# Exploring a nanobody's interface with a head decoration protein

Our target was a head decoration protein from Pseudomonadota.

Target sequence: MTVNSVGQNAWVPGVQHDTFIPDQLLSGPLQVVSDTVTILTGSAATYKRGTVLGVITASGKYTLSVATATDGSQVPQAILADDVNATVADTLAGVYLMAEINQNRITFDPSWTLVTLKPALRPFGIFLRDSVQAPAS

Starting nanobody, numbered sequentially like the target: EVQLVESGGGLVQPGRSLTLSCAASGFTVSYDFMGWYRQAPGKQRELVAAIPPGRTIYADSVKGRFTISRDNAKNSIYLQMNSLRPEDTALYYCARLLYDDDDIGYVWGQGTQVTVSS

Structure prediction before any mutation:
Amino acid sequence: MTVNSVGQNAWVPGVQHDTFIPDQLLSGPLQVVSDTVTILTGSAATYKRGTVLGVITASGKYTLSVATATDGSQVPQAILADDVNATVADTLAGVYLMAEINQNRITFDPSWTLVTLKPALRPFGIFLRDSVQAPAS
Amino acid sequence: EVQLVESGGGLVQPGRSLTLSCAASGFTVSYDFMGWYRQAPGKQRELVAAIPPGRTIYADSVKGRFTISRDNAKNSIYLQMNSLRPEDTALYYCARLLYDDDDIGYVWGQGTQVTVSS
Repeated sequence: MTVNSVGQNAWVPGVQHDTFIPDQLLSGPLQVVSDTVTILTGSAATYKRGTVLGVITASGKYTLSVATATDGSQVPQAILADDVNATVADTLAGVYLMAEINQNRITFDPSWTLVTLKPALRPFGIFLRDSVQAPAS
Repeated sequence: EVQLVESGGGLVQPGRSLTLSCAASGFTVSYDFMGWYRQAPGKQRELVAAIPPGRTIYADSVKGRFTISRDNAKNSIYLQMNSLRPEDTALYYCARLLYDDDDIGYVWGQGTQVTVSS
């Protein structure tokens, strides 16, 4: 995906509080960086926008991050930008590589908790936050 | 204390190259999100390139021309800028992004000026 992340998520504080807040995966003032990656096929490889992904070191392909994995995907590195179905074949999908992310809108394997996931994503420039576009602002 | 010191900026003609350096102290660059940002006159500061663990990220406007690298032994990051254009003129900053509860914090260097002019 060739989405230009520079300036596309320009932040306007105080405007988003009661519009499509449930659909706001992206949050905060951080410049968003995205890319197109290959999602590894698998019988359970149907993922929603906001799924936390890791990278299999040997292939460079992305899959659900499972904290107990040993193939490299135990290191969460990306947030899926759009729903994807890779159950039939490896499938290209957009991911966020750097972003502030609404922690209430992500999906992750039960091996993670928010407490453990936040520090694991930080080195990659993915920062989980409680939503700052509160309706009561 | 934590410091970032940039160097390598200057005046160059279009099509030429520069290498920027950022020496870090007070923390280890290998485990943090490190990057180069730039700010042109009258514009907001924007990401140019970043080097999280195990990968590199580039703004679309610089892909194929700029290369970010890390030397963990020297606790430094670098930005190799090739095929420079007038629109690359900016004050370039080395940055470390910190997570601080509900806020993103930045540690910035002082900046190094890059001017691309004929």

Every structure and binding verdict here came from prediction, not measurement.

## Candidate 1

We began with two binder replacements, Arg55 to Gln and Ile104 to Leu. Arg55, in CDR2, hydrogen-bonded to the target backbone at Gln77, Leu97 and Phe124; Ile104, in CDR3, rested against target Glu100 and Phe127.

With the binder so modified, predicted affinity held steady, and the starting design remained our reference, the best so far. Gln55 hydrogen-bonded to target Tyr62 instead, perhaps compensating, while Leu104 grazed target Leu30.

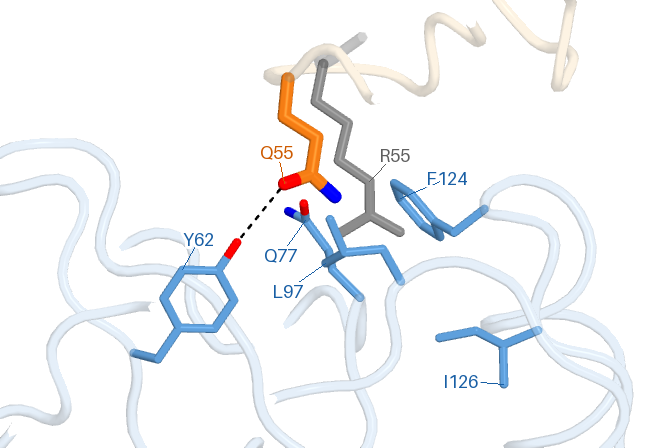
Arg55 to Gln, old side chain gray and new orange, with target Tyr62, Gln77, Leu97 and Phe124 in blue. Here and below, any dashes link polar atoms that lie close in one sampled model; the text goes by what most predictions agree on, which may be fewer bonds.

## Candidate 2

Next came Leu97 to Ser, Tyr99 to Phe and Asp102 to Thr, all in CDR3. The binder's Leu97 touched target Leu30 and Phe127; Tyr99 met target Arg122, Phe127 and the Leu128 backbone; Asp102 made a backbone hydrogen bond to target Arg129.

Modelled binding with these replacements held, leaving the reference unchanged. Ser97 lost steady contact and the hydrogen bonds from 99 and 102 disappeared, but Phe99 lay against target Arg122, Pro123 and Phe127, possibly offsetting the losses.

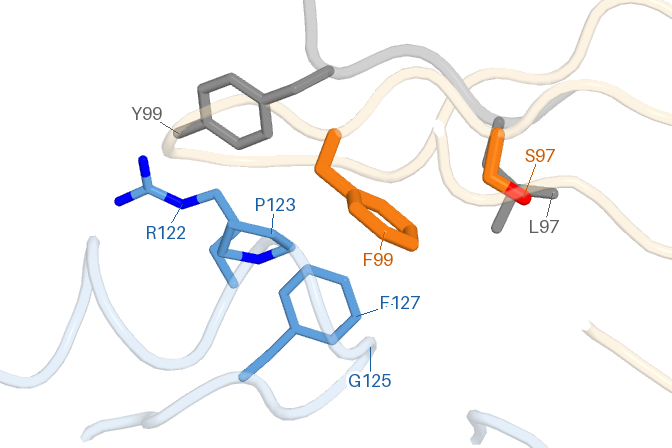
Tyr99 to Phe and Leu97 to Ser, the old binder overlaid on the new pose, with target Arg122, Pro123 and Phe127.

## Candidate 3

Ala59 to Ser changed a CDR2 residue without steady contact. Alongside it, Tyr99 to Ala and Asp102 to Ser changed those meeting target Arg122, Phe127, Leu128 and Arg129.

In this variant, predicted recognition about equalled that of the reference, which stayed. Ala99 still touched target Phe127, and binder Asp101 gained a salt bridge to target Arg122, which may have made up for the missing ring.

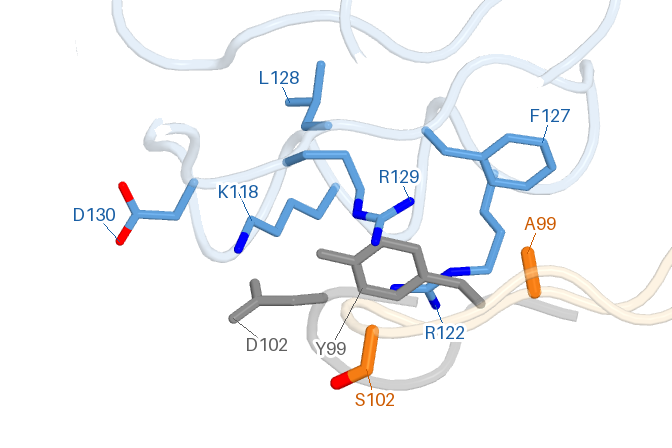
Tyr99 to Ala and Asp102 to Ser, with target Arg122, Phe127, Leu128 and Arg129.

## Candidate 4

Tyr106 to His altered a CDR3 ring that only brushed target Leu30.

The replacement was neutral for computed binding and was not kept. His106 had no lasting contact; presumably there had been little to lose.

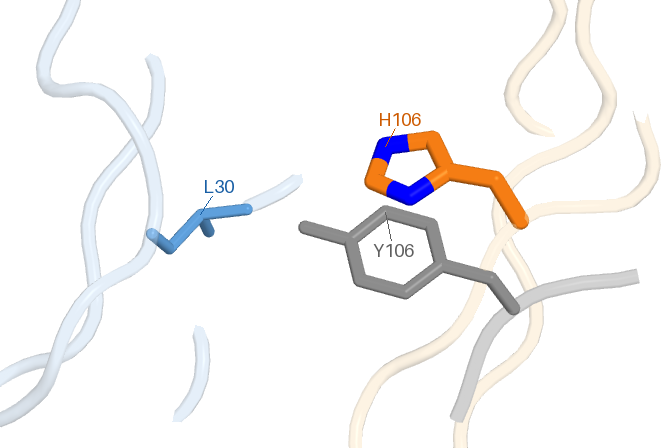
Tyr106 to His, with target Leu30.

## Candidate 5

Arg55 to Tyr replaced the side chain bonded to the backbone of target Gln77, Leu97 and Phe124.

Through this single change, the binder's predicted affinity fell, so the reference stood. No reliable pose emerged, but a rigid ring plausibly could not reach polar partners as flexible arginine or glutamine had.

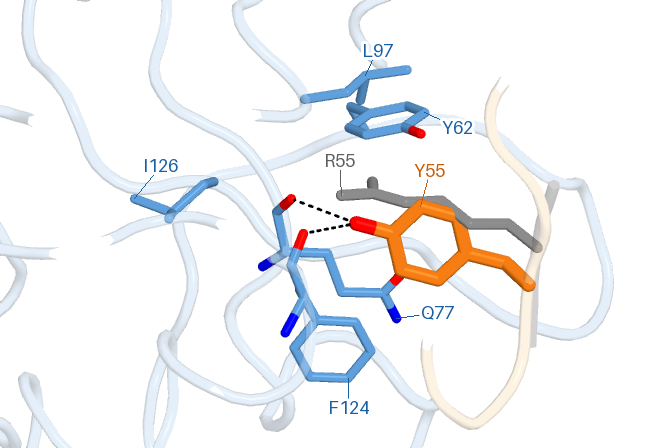
Arg55 to Tyr, with target Tyr62, Gln77, Leu97 and Phe124.

## Candidate 6

Here Arg55 to Pro joined Asp103 to Thr and Ile104 to Glu. Arg55 gripped the target backbone, Asp103 grazed target Arg129, and Ile104 leaned on target Glu100 and Phe127.

Predicted binding with this trio worsened, and it was dropped. The pose was uncertain. Proline cannot donate hydrogen bonds, and glutamate might have repelled target Glu100, but neither effect was isolated.

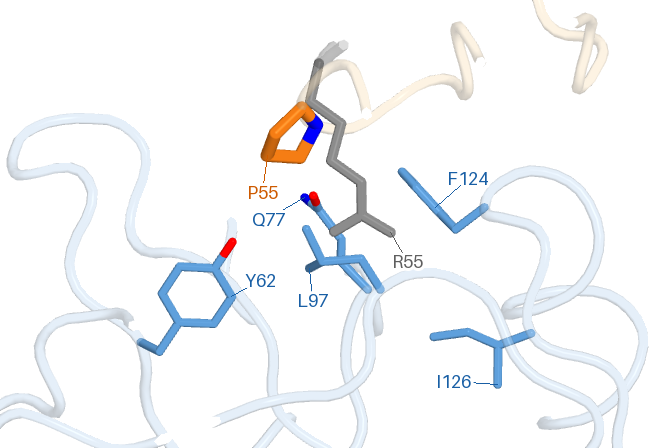
Arg55 to Pro, overlaid on the earlier pose, with target Gln77, Leu97 and Phe124.

## Candidate 7

Phe33 to Gln was paired with Arg55 to Lys. Phe33, in CDR1, covered target Met98, Phe124 and Gly125, beside the backbone that Arg55 held.

In this variant, modelled recognition was poorer than in the reference, which remained. The binder could not be placed confidently. Lost hydrophobic contact could have been responsible, as could lysine's more limited hydrogen bonding.

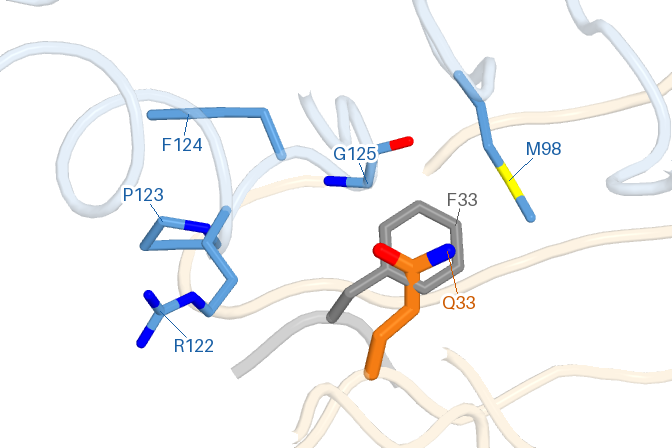
Phe33 to Gln, with target Met98, Phe124 and Gly125.

## Candidate 8

Then came Ala59 to Asn and Ile104 to Met. Of the old residues, only Ile104 had steady partners, target Glu100 and Phe127.

The pair was neutral for predicted binding and was left behind. The pose shifted, with Met104 retaining only target Glu100 and binder Asp101 forming a salt bridge to target Lys118. Gains and losses apparently balanced.

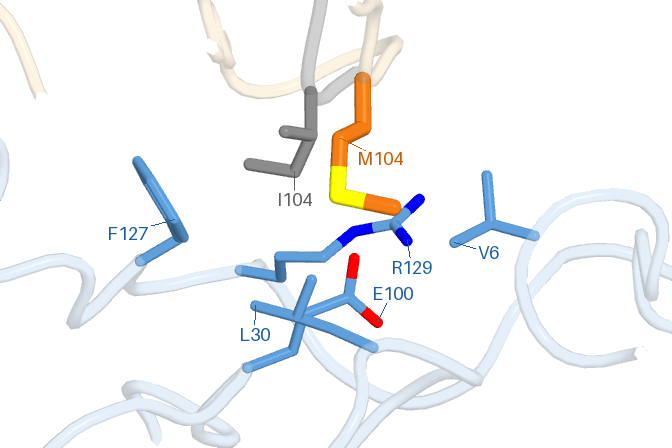
Ile104 to Met, with target Leu30, Glu100 and Phe127.

## Candidate 9

Phe33 to Tyr, Pro52 to Gly and Arg55 to Glu all changed binder residues touching target Phe124.

With these modifications, expected affinity fell, and the reference stood. There was no trustworthy pose to inspect, though a negative glutamate would probably suit backbone carbonyl oxygens poorly. The other replacements may have contributed.

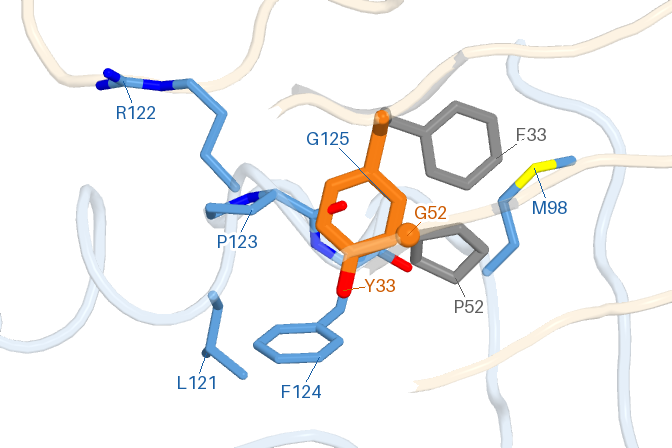
Phe33 to Tyr and Pro52 to Gly, overlaid on the earlier pose, with target Met98, Pro123 and Phe124.

## Candidate 10

Phe33 to Ile came with Tyr106 to Phe. Phe33 sat against target Met98, Phe124 and Gly125, while Tyr106 skimmed target Leu30.

Computed binding with this pair improved, making it the new reference. Ile33 touched target Arg122, Pro123, Gly125 and Phe127 only lightly, but binder Phe106 and Ile104 settled against target Leu30, and binder Ile57 reached target Met98. Better hydrophobic fit seemed likely, though neither replacement could claim the credit alone.

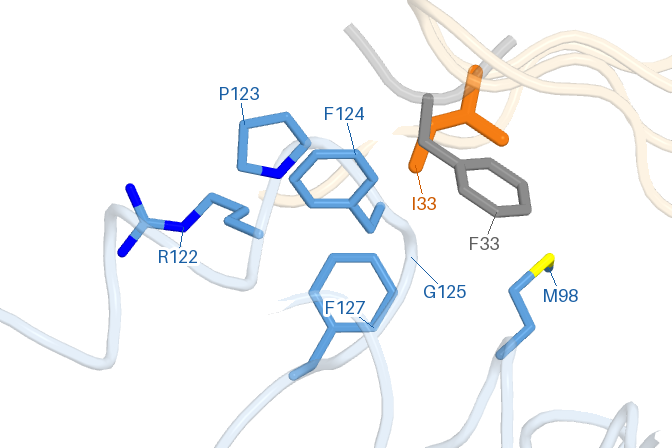
Phe33 to Ile, with target Met98, Pro123, Phe124 and Phe127.

## Candidate 11

Tyr58 to Arg changed a CDR2 residue in glancing contact with target Val33.

Predicted recognition in this variant roughly matched the reference, so Tyr58 stayed. Arg58 found no steady partner, suggesting a peripheral position.

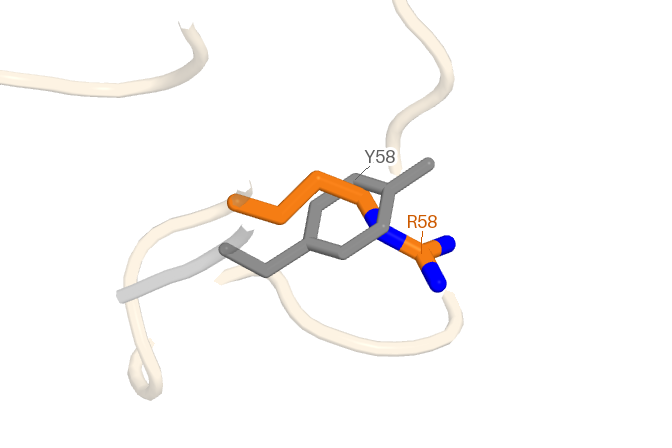
Tyr58 to Arg, with no target residue near enough to draw.

## Candidate 12

Ile57 to Tyr enlarged a CDR2 side chain nestled against target Val33, Leu97 and Met98.

This was neutral for modelled binding and was not adopted. Tyr57 kept those partners and hydrogen-bonded to the target's Leu97 backbone, but binder Arg55 lost its bond to target Phe124, perhaps cancelling the gain.

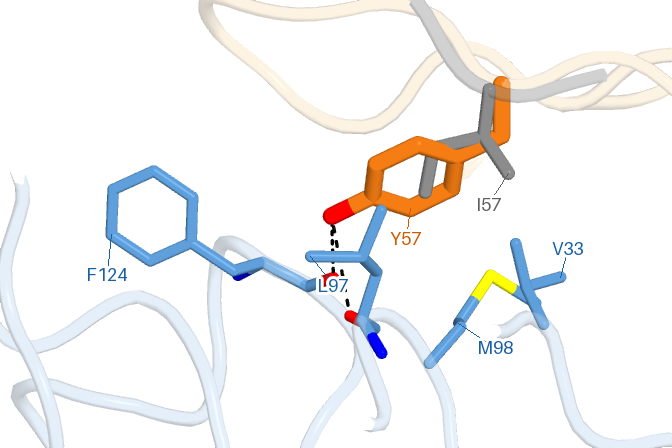
Ile57 to Tyr, with target Val33, Leu97 and Met98.

## Candidate 13

This candidate combined Asp32 to Glu, Pro53 to Gly and the reversion Phe106 to Tyr. Asp32, in CDR1, lacked steady contact; Pro53, in CDR2, brushed target Pro123 and Phe124; Phe106 rested on target Leu30.

Through these replacements, predicted affinity rose, and all three entered the reference. Glu32 found no partner and Tyr106 eased off target Leu30, but Gly53 made a backbone-to-backbone hydrogen bond with target Pro123. Glycine offers flexibility and an amide hydrogen that proline lacks, a plausible explanation, though it was not tested alone.

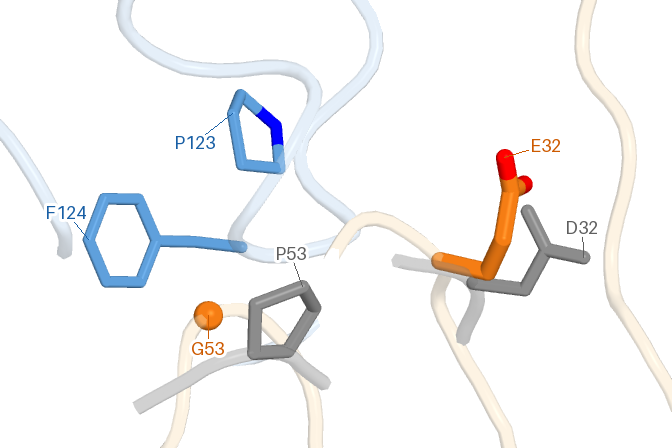
Pro53 to Gly and Asp32 to Glu, with target Pro123 and Phe124.

## Candidate 14

Pro52 to Ile, Gly53 to Gln and Arg55 to Phe reworked CDR2. Pro52 touched target Met98 and Phe124, while Gly53 and Arg55 hydrogen-bonded to the target backbone.

Predicted binding with this set worsened greatly, and it was discarded. No dependable pose was found. Phenylalanine's ring could not replace arginine's hydrogen bonds, and added bulk at 52 and 53 may have distorted the loop.

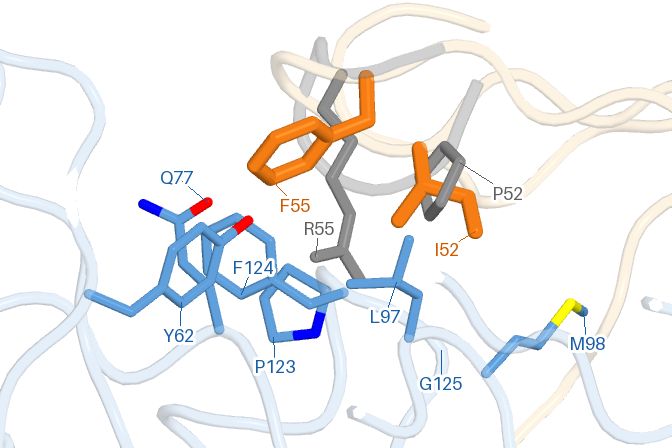
Arg55 to Phe and Pro52 to Ile, with target Gln77, Leu97, Met98 and Phe124.

## Candidate 15

Thr56 to Gly removed a CDR2 side chain with no steady target contact.

In this variant, computed recognition was greatly improved over the reference, and the replacement was kept. Gly56 had no steady contact either, so local contacts did not explain the result. Elsewhere, binder Lys63 gained a hydrogen bond to the target's Ser34 backbone, and Tyr99 a backbone hydrogen bond to target Arg122. Perhaps a freer loop let the binder seat better.

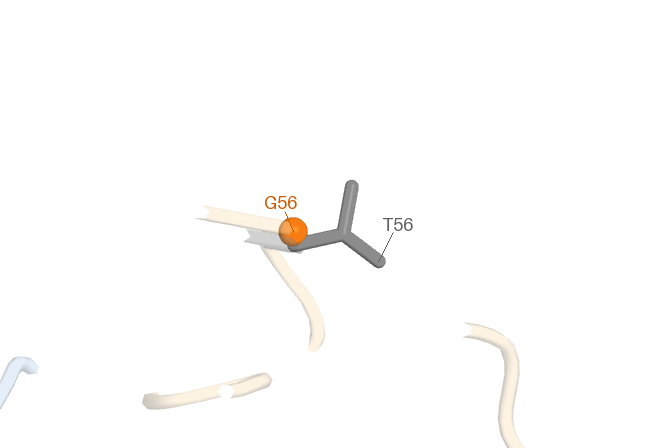
Thr56 to Gly, with no target residue near enough to draw.

## What the predictions favored

Candidate 15 was best overall, with far better predicted binding than the start. It carried Asp32 to Glu, Phe33 to Ile, Pro53 to Gly and Thr56 to Gly.

Final sequence: EVQLVESGGGLVQPGRSLTLSCAASGFTVSYEIMGWYRQAPGKQRELVAAIPGGRGIYADSVKGRFTISRDNAKNSIYLQMNSLRPEDTALYYCARLLYDDDDIGYVWGQGTQVTVSS

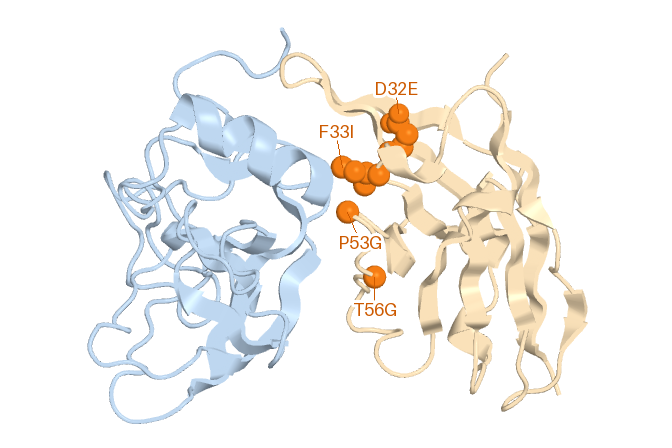
The final complex, target pale blue and binder pale orange, with side chains that differ from the start as orange spheres.

So what did this target want? The predictions favored hydrophobic binder residues: Ile33 against target Pro123 and Phe127, Pro52 against target Phe124, Ile57 against target Val33, Leu97 and Met98, and the binder's Leu97 and Ile104 around target Leu30. They also favored reaching the target backbone through Gly53, Arg55 and framework Lys63, which formed a salt bridge with target Asp35 as well. Glycine at 56 gave the only gain traceable to one replacement.

CDR3 tolerated considerable change, but position 55 called for care. The predictions favored a flexible hydrogen-bond donor there, arginine or possibly glutamine. They argued against tyrosine and, less certainly because other replacements came along, against proline, lysine, glutamate and phenylalanine.